Researcher: The target is the uncharacterized protein Mb0899c from Mycobacterium bovis: WLLVRGHGPQQPEISAYSHGHLTRVGPYLYCNVVDLDDCQTPQAQGELPVSERYPVQLSVPEVISRAPWRLLQVYQDPANTTSTLFRPDTRLAVTIPTVDPQRGRLTGIVVQLLTLVVDHSGELRDVPHAEWSVRLIF

The starting binder is a nanobody, numbered sequentially rather than by an antibody scheme: ELQLVESGGGLVQAGGSLTVSCAASGFTFADYWLHWSRQAPGKERELVATISQVGSARYADTVKGRFTISRDNAKNTLYLQMNSLKPEDTAMYYCARSLSALVIDAYWGQGTQVTVSG

Computed backbone of the complex, before any changes:
Amino acid sequence: WLLVRGHGPQQPEISAYSHGHLTRVGPYLYCNVVDLDDCQTPQAQGELPVSERYPVQLSVPEVISRAPWRLLQVYQDPANTTSTLFRPDTRLAVTIPTVDPQRGRLTGIVVQLLTLVVDHSGELRDVPHAEWSVRLIF
Amino acid sequence: ELQLVESGGGLVQAGGSLTVSCAASGFTFADYWLHWSRQAPGKERELVATISQVGSARYADTVKGRFTISRDNAKNTLYLQMNSLKPEDTAMYYCARSLSALVIDAYWGQGTQVTVSG
Repeated sequence: WLLVRGHGPQQPEISAYSHGHLTRVGPYLYCNVVDLDDCQTPQAQGELPVSERYPVQLSVPEVISRAPWRLLQVYQDPANTTSTLFRPDTRLAVTIPTVDPQRGRLTGIVVQLLTLVVDHSGELRDVPHAEWSVRLIF
Repeated sequence: ELQLVESGGGLVQAGGSLTVSCAASGFTFADYWLHWSRQAPGKERELVATISQVGSARYADTVKGRFTISRDNAKNTLYLQMNSLKPEDTAMYYCARSLSALVIDAYWGQGTQVTVSG
């Protein structure tokens, strides 16, 4: 982890671990909650070496887990992407198998930090204002 | 049935303009990021523009200022307005949807050909 670009405010990181490999990544996308057009792309997608035998252990910091957040599990065929919504203060760590019998190899993990907006029809919508991603390398 | 169908491609003179469209069905259009990519012969696919669920747009440096992405959630349609076209813009143009801002979970359409002559 080099701080070469990181003279600005520290942004939250997620951690992903599998069988002796650990990666900590900052957000790929971080938007102002009061202006979703005002976004930064401060970091690239992370990478984590994995195997079929060992799951990924994902953890999120409190700033994410105290808000509604979403886990995307991206597989070899992106049509098989699964989405799991976590309510505030319910989960800060998840164990994710790297192979699904029906969906194949897990190729990526995305964490989305959600904010609530009112759309044009007056309905409340959860939209991501920050995203983190880890690519899994088999 | 999930479908993304691009249309509006064609032959255009350099310096001209063209709008391509993407008609979507089989999913809740408003819930997704939408994207345009392009692929020229012998080159890798290049992300051209992306638009969030709330209409926030971002562009590749190669098209910034010339291309405009937009979405009409009432019509389930994504648009790309291309102005000041260059021969280098010649490519097959694909639309996609994804849940993330990254395209790693994207589902892509069949594409529409844009050819810029001159």

How does it sit?

Modeller: Every structure and binding outcome here is computed, not measured. The binder's CDR3 loop lies against the target's strands, with backbone hydrogen bonds from L99 to target Q112 and from A101 to target E131. In CDR1, A30 and D31 meet target R125, and W33 rests on target L29. In CDR2, V54 touches target V127, and S56 hydrogen-bonds to target D37.

Researcher: The opening round combines F29D, S100A and L102S. F29 has no steady contact, S100 touches target V110, and L102 lies against target Y28 and Q45. What happens?

Modeller: The result is a better predicted binder, and all three mutations carry forward. S102 keeps leucine's neighbours and adds hydrogen bonds to target E131 and S133, A100 stays on target V110, and D29 makes no steady contact. A small hydroxyl plausibly suits that polar patch, though no mutation is isolated.

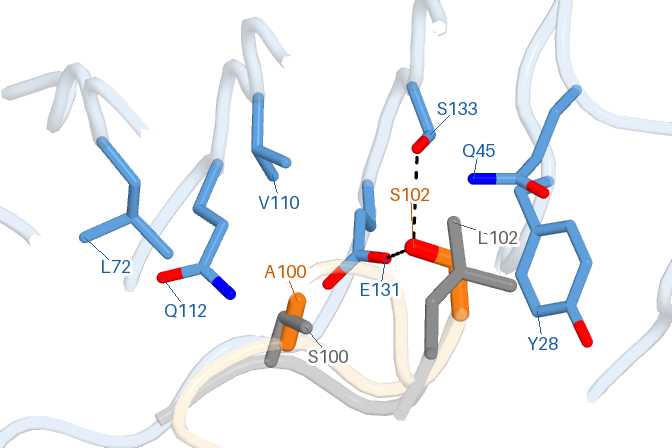
L102S and S100A beside target Y28, Q45, V110, E131 and S133, with old side chains gray, new ones orange and target residues blue. Throughout, dashed lines are the polar contacts of just the one model drawn; only those that persist from model to model count as bonds in the text.

Researcher: What about A30Y, L99V and S102H? A30 touches target R125, L99 rests on target L72, and S102 has those hydrogen bonds.

Modeller: They are predicted to impair binding and are dropped. Y30 only grazes target T81, V99 loses the backbone bond to target Q112, and H102 loses the bonds to target E131 and S133. Those missing bonds are a likely cause.

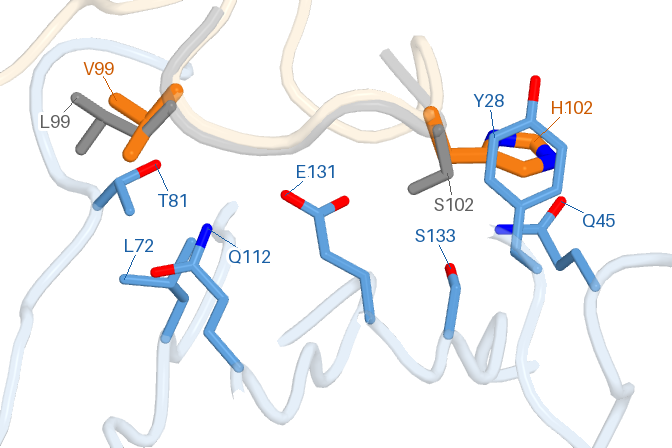
S102H and L99V with target Y28, L72, Q112, E131 and S133.

Researcher: And S56T, A101V and V103G? S56 bonds to target L36 and D37, A101 meets target L29 and E131, and V103 has no steady partner.

Modeller: Predicted binding is about the same, so none is kept. V101 adds packing against target P128 and E131, while T56 loses serine's hydrogen bonds. Gains and losses may cancel.

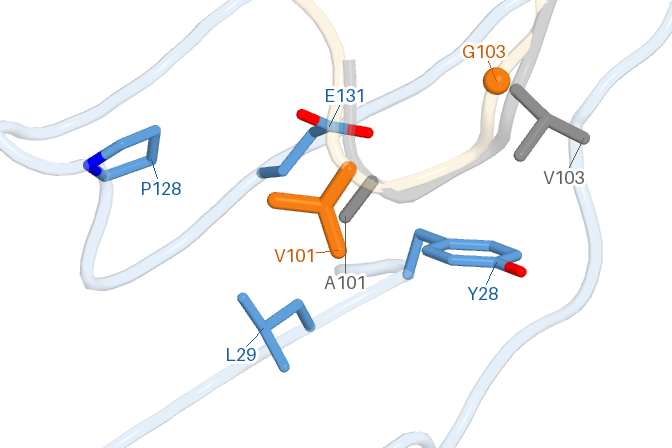
A101V and V103G with target Y28, L29, P128 and E131.

Researcher: G55Y replaces a CDR2 glycine with no steady target contact. How does it fare?

Modeller: It is predicted to bind slightly more tightly and becomes the best design so far. Y55 lies against target C31, L36 and C39 and hydrogen-bonds to the backbone of target P128. Tyrosine seems suited to covering a nonpolar patch with a polar edge.

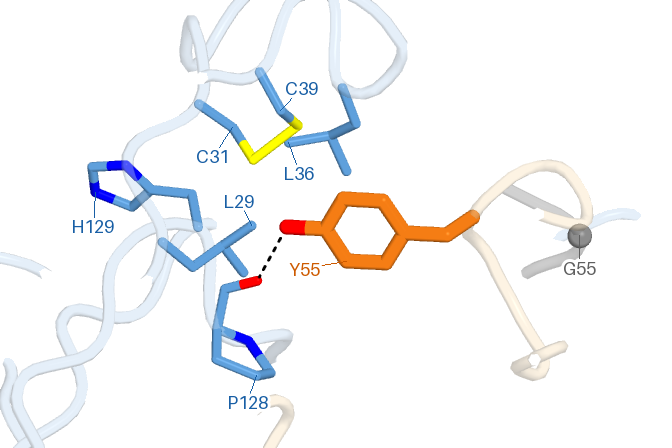
G55Y with target C31, L36, C39 and P128.

Researcher: Next door, V54G removes a side chain that touches target V117 and V127. What follows?

Modeller: This is expected to be a stronger binder, and it is kept. G54 only brushes the target, but binder Q53 now reaches target D119 and V127, and S56 gains a backbone bond to target D37. Glycine may let the loop settle so that its neighbours fit better.

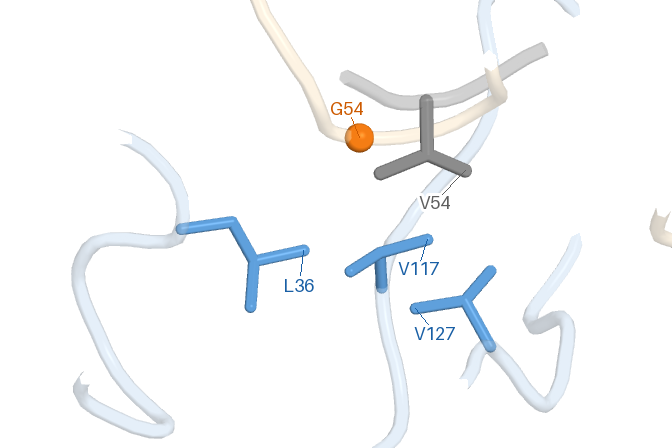
V54G with target L36, V117 and V127.

Researcher: What does A101V do alone? A101 now touches target Y28 and bonds through its backbone to target E131.

Modeller: It gives a poorer predicted binder, so alanine stays. V101 keeps that bond and adds packing on target L29 and E131, but Q53 loses target D119 and V127, and Y55 loses target L36. In this setting, the local gain may come at CDR2's expense.

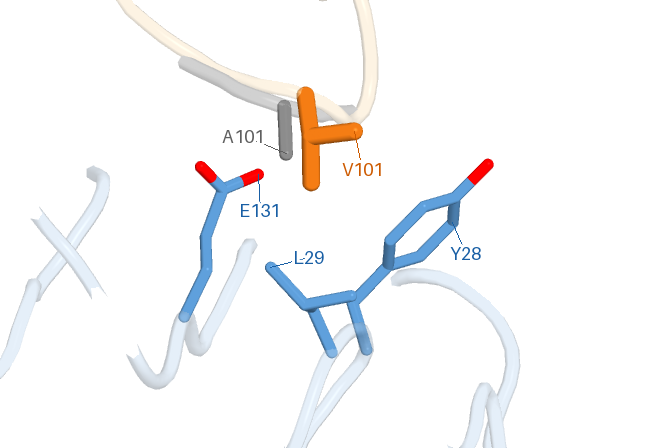
A101V with target Y28, L29 and E131.

Researcher: And A30D, where alanine's backbone hydrogen-bonds to target R125?

Modeller: It is predicted to bind slightly more weakly and is set aside. D30 forms a salt bridge with target R125, but binder W33 and Q53 lose their packing, which the charge pair apparently does not repay.

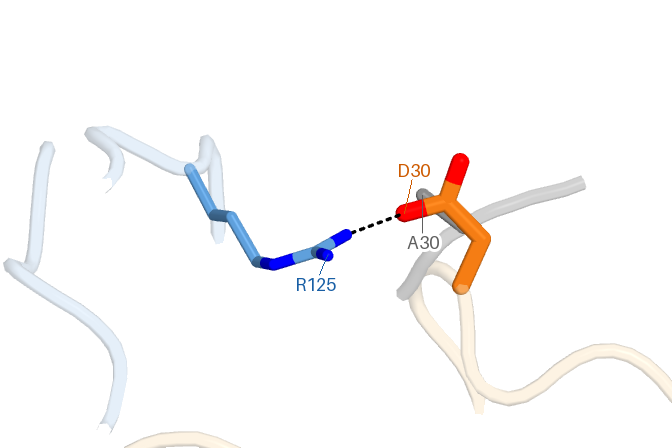
A30D with target R125.

Researcher: This round has G54W, L99R and I104T. G54 skims target L36 and V117, L99 meets target L72 and Q112, and I104 touches target R135.

Modeller: That is expected to be a weaker binder and is not kept. W54 covers target V117, D119, R125 and V127, R99 retains leucine's contacts, and T104 bonds to target Q45 and S133. However, the binder shifts and Q53 loses its packing, perhaps to accommodate the added bulk.

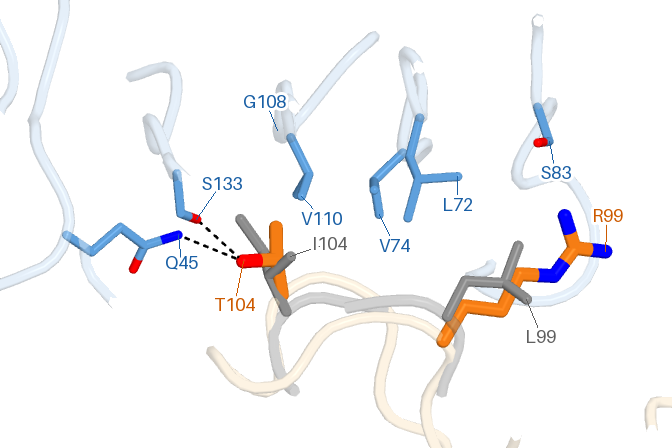
I104T and L99R with target Q45, L72, V74, V110 and S133.

Researcher: What of A30S, again at the alanine whose backbone bonds to target R125?

Modeller: It is predicted to impair binding, so A30 remains. S30 and Q53 both hydrogen-bond to target R125, but Q53 leaves target D119 and V127, and L99 leaves target L72. The lost packing probably outweighs the polar contacts.

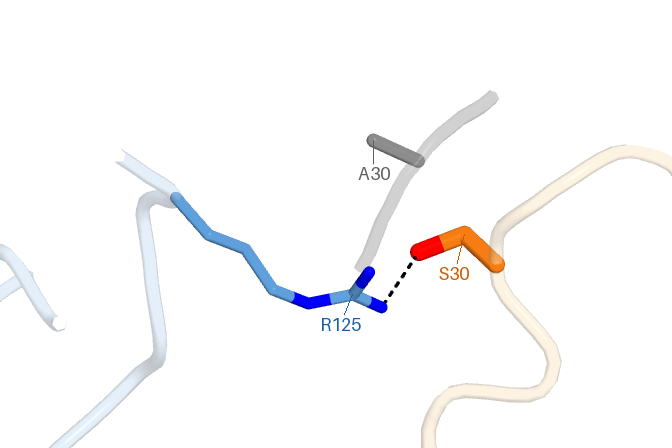
A30S with target R125.

Researcher: How about W33Y with Y55G? W33 rests on target L29, while Y55 meets target C31, L36 and P128.

Modeller: The pair makes a poorer predicted binder and is dropped. Y33 only grazes target L29 and P128, and G55 scarcely reaches target D37. This fits a useful role for the ring at 55, although either mutation could contribute.

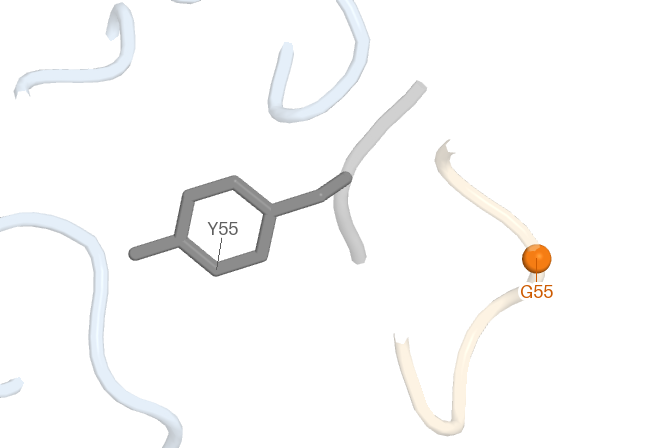
Y55G, with the old binder laid onto the new pose and no target residue close enough to draw.

Researcher: Next are L99Y and A106V. L99 sits against target L72, and A106 lightly touches target P78.

Modeller: This design is predicted to bind far more weakly and is discarded. Y99 keeps the backbone bond to target Q112 but trades target L72 for T81, while V106 meets target P78 and A79. Binder W33 and Q53 also lose their packing. The ring may fit leucine's site badly, but its effect is not isolated.

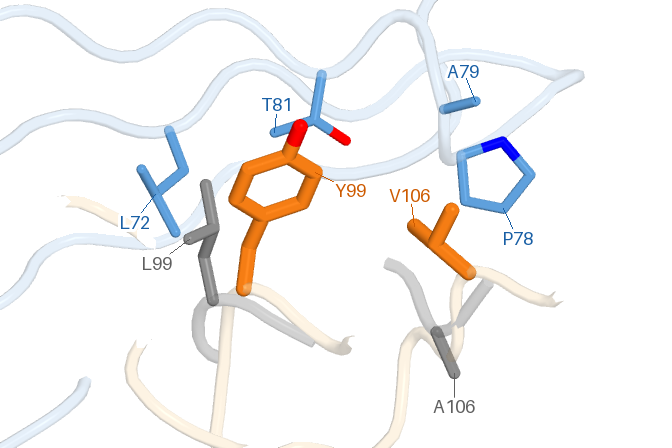
L99Y and A106V with target L72, P78, A79 and T81.

Researcher: And D31M with A100M? D31 has a salt bridge with target R125, and A100 lies on target V110.

Modeller: That is a far poorer predicted binder, and neither stays. The binder cannot be placed reliably, so its contacts are unknown. Losing the charge pair or crowding target V110 could be responsible.

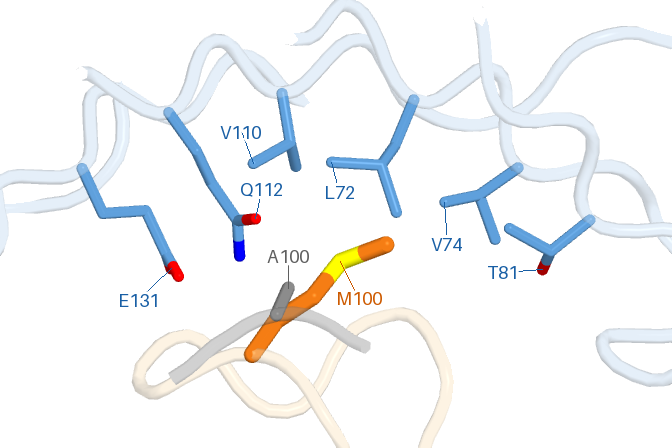
A100M with target L72, V74, T81, V110, Q112 and E131.

Researcher: R58P changes a CDR2 residue with no steady target contact. Does it matter?

Modeller: It is predicted to impair binding and is rejected. P58 has no steady contact either, so its own contacts explain nothing. Proline might distort the backbone, and elsewhere binder D29 comes near the like-charged target D119.

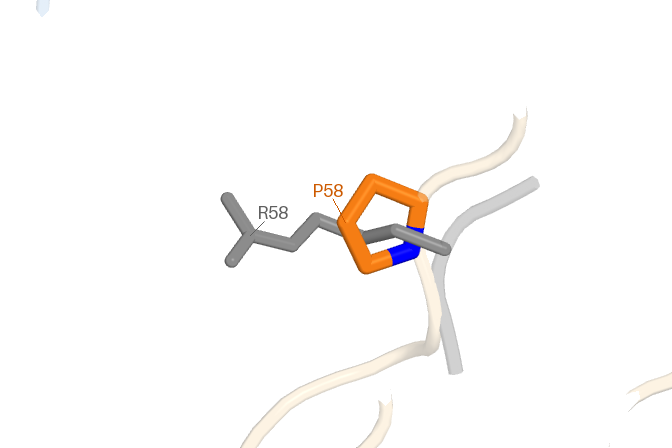
R58P, with no target residue close enough to draw.

Researcher: What about A100R and I104R, where the old residues touch target V110 and R135 respectively?

Modeller: The design is expected to be a much weaker binder and is dropped. No dependable pose emerges. Arginine may be too large at 100, and at 104 it could repel target R135.

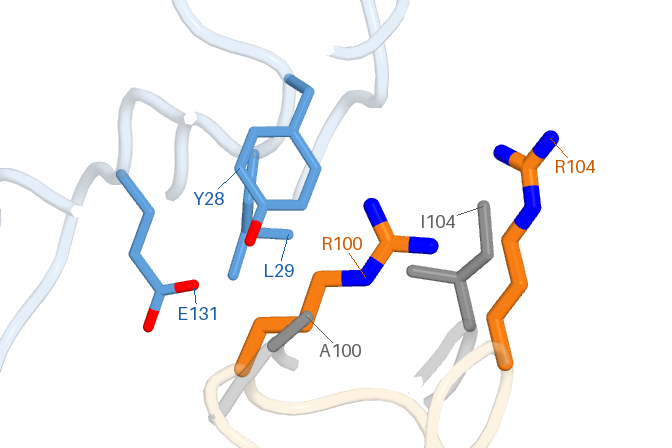
I104R and A100R, with the old binder laid onto the new pose, and target Y28, L29 and E131.

Researcher: This round pairs L34N with A101V. L34, in CDR1, has no steady contact, and A101 meets target Y28 and E131.

Modeller: Together they are predicted to improve binding slightly, giving the best design so far. V101 lies against target Y28, L29 and E131 and keeps its backbone bond. Valine alone is unfavorable in the same design, so N34 appears to make the difference. It has no steady target contact, and the contacts do not show how it helps.

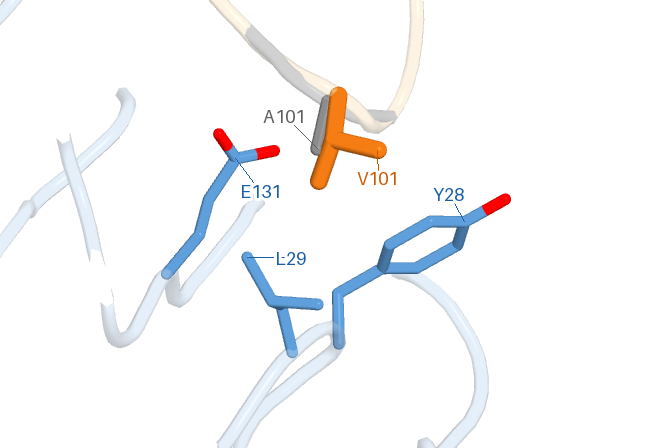
A101V with target Y28, L29 and E131.

Researcher: What comes of A100Q, V101N and S102F? A100 rests on target V110, V101 meets target Y28, L29 and E131, and S102 bonds to target E131 and S133.

Modeller: They are predicted to impair binding severely, and none is kept. The pose is too uncertain to assign contacts. Larger side chains may crowd this stretch of CDR3, and phenylalanine lacks serine's hydroxyl.

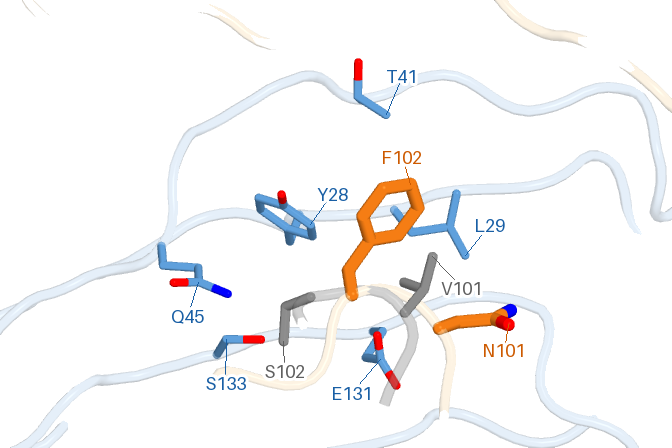
S102F and V101N with target Y28, L29, Q45, E131 and S133.

Researcher: And Q53K, where glutamine lies against target D119 and V127?

Modeller: Predicted binding is essentially unchanged, and Q53 stays. K53 rests against target R125 instead, despite their like charges. This cautions against blaming earlier setbacks solely on Q53's lost contacts.

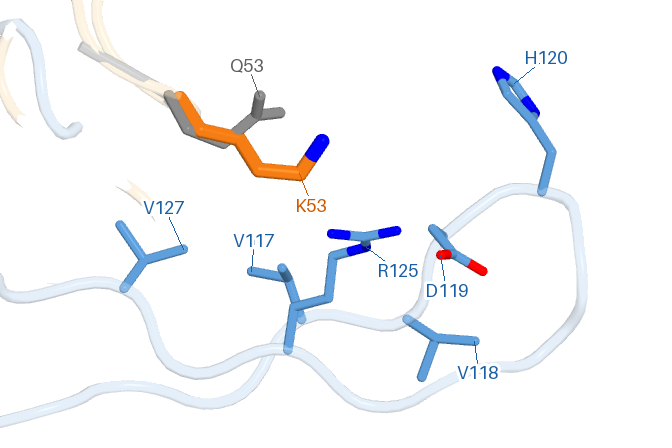
Q53K with target D119, R125 and V127.

Researcher: How about Q53M with S102K? Q53 has those same partners, while S102 touches target Y28 and bonds to target E131 and S133.

Modeller: The pair gives a far poorer predicted binder and is dropped. M53 keeps glutamine's contacts and adds target V117. K102 makes a backbone bond to target Y28 but loses the bonds to target E131 and S133, which seems the likelier cause.

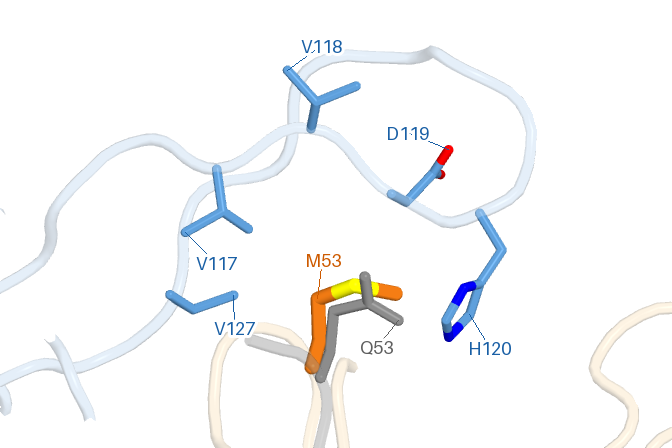
Q53M with target V117, D119 and V127.

Researcher: Which design is best overall?

Modeller: The one carrying F29D, L34N, V54G, G55Y, S100A, A101V and L102S. It has a confidently modelled interface and is predicted to bind far more tightly than the start: ELQLVESGGGLVQAGGSLTVSCAASGFTDADYWNHWSRQAPGKERELVATISQGYSARYADTVKGRFTISRDNAKNTLYLQMNSLKPEDTAMYYCARSLAVSVIDAYWGQGTQVTVSG

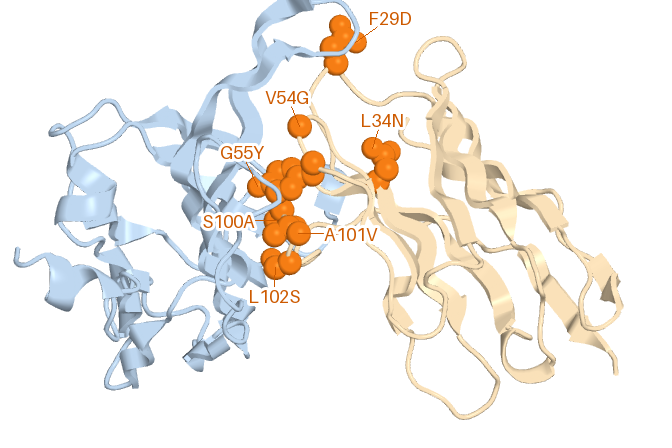
The whole final complex, with the target pale blue, the binder pale orange and side chains that differ from the start as orange spheres.

Researcher: What does this target want from a binder?

Modeller: The predictions favor a CDR3 held by backbone bonds to target Q112 and E131, with leucine at 99 against target L72, a small residue at 100 against target V110, and serine at 102 bonding to target E131 and S133. Position 101 takes alanine, or valine when paired with N34. In CDR2, they favor glycine at 54, tyrosine at 55 over target C31 and L36, and serine at 56 beside target D37. In CDR1, they favor keeping A30, along with W33 on target L29. They disfavor proline at 58 and, judging from combined mutations, replacing L99 or adding bulk at 100 and 102.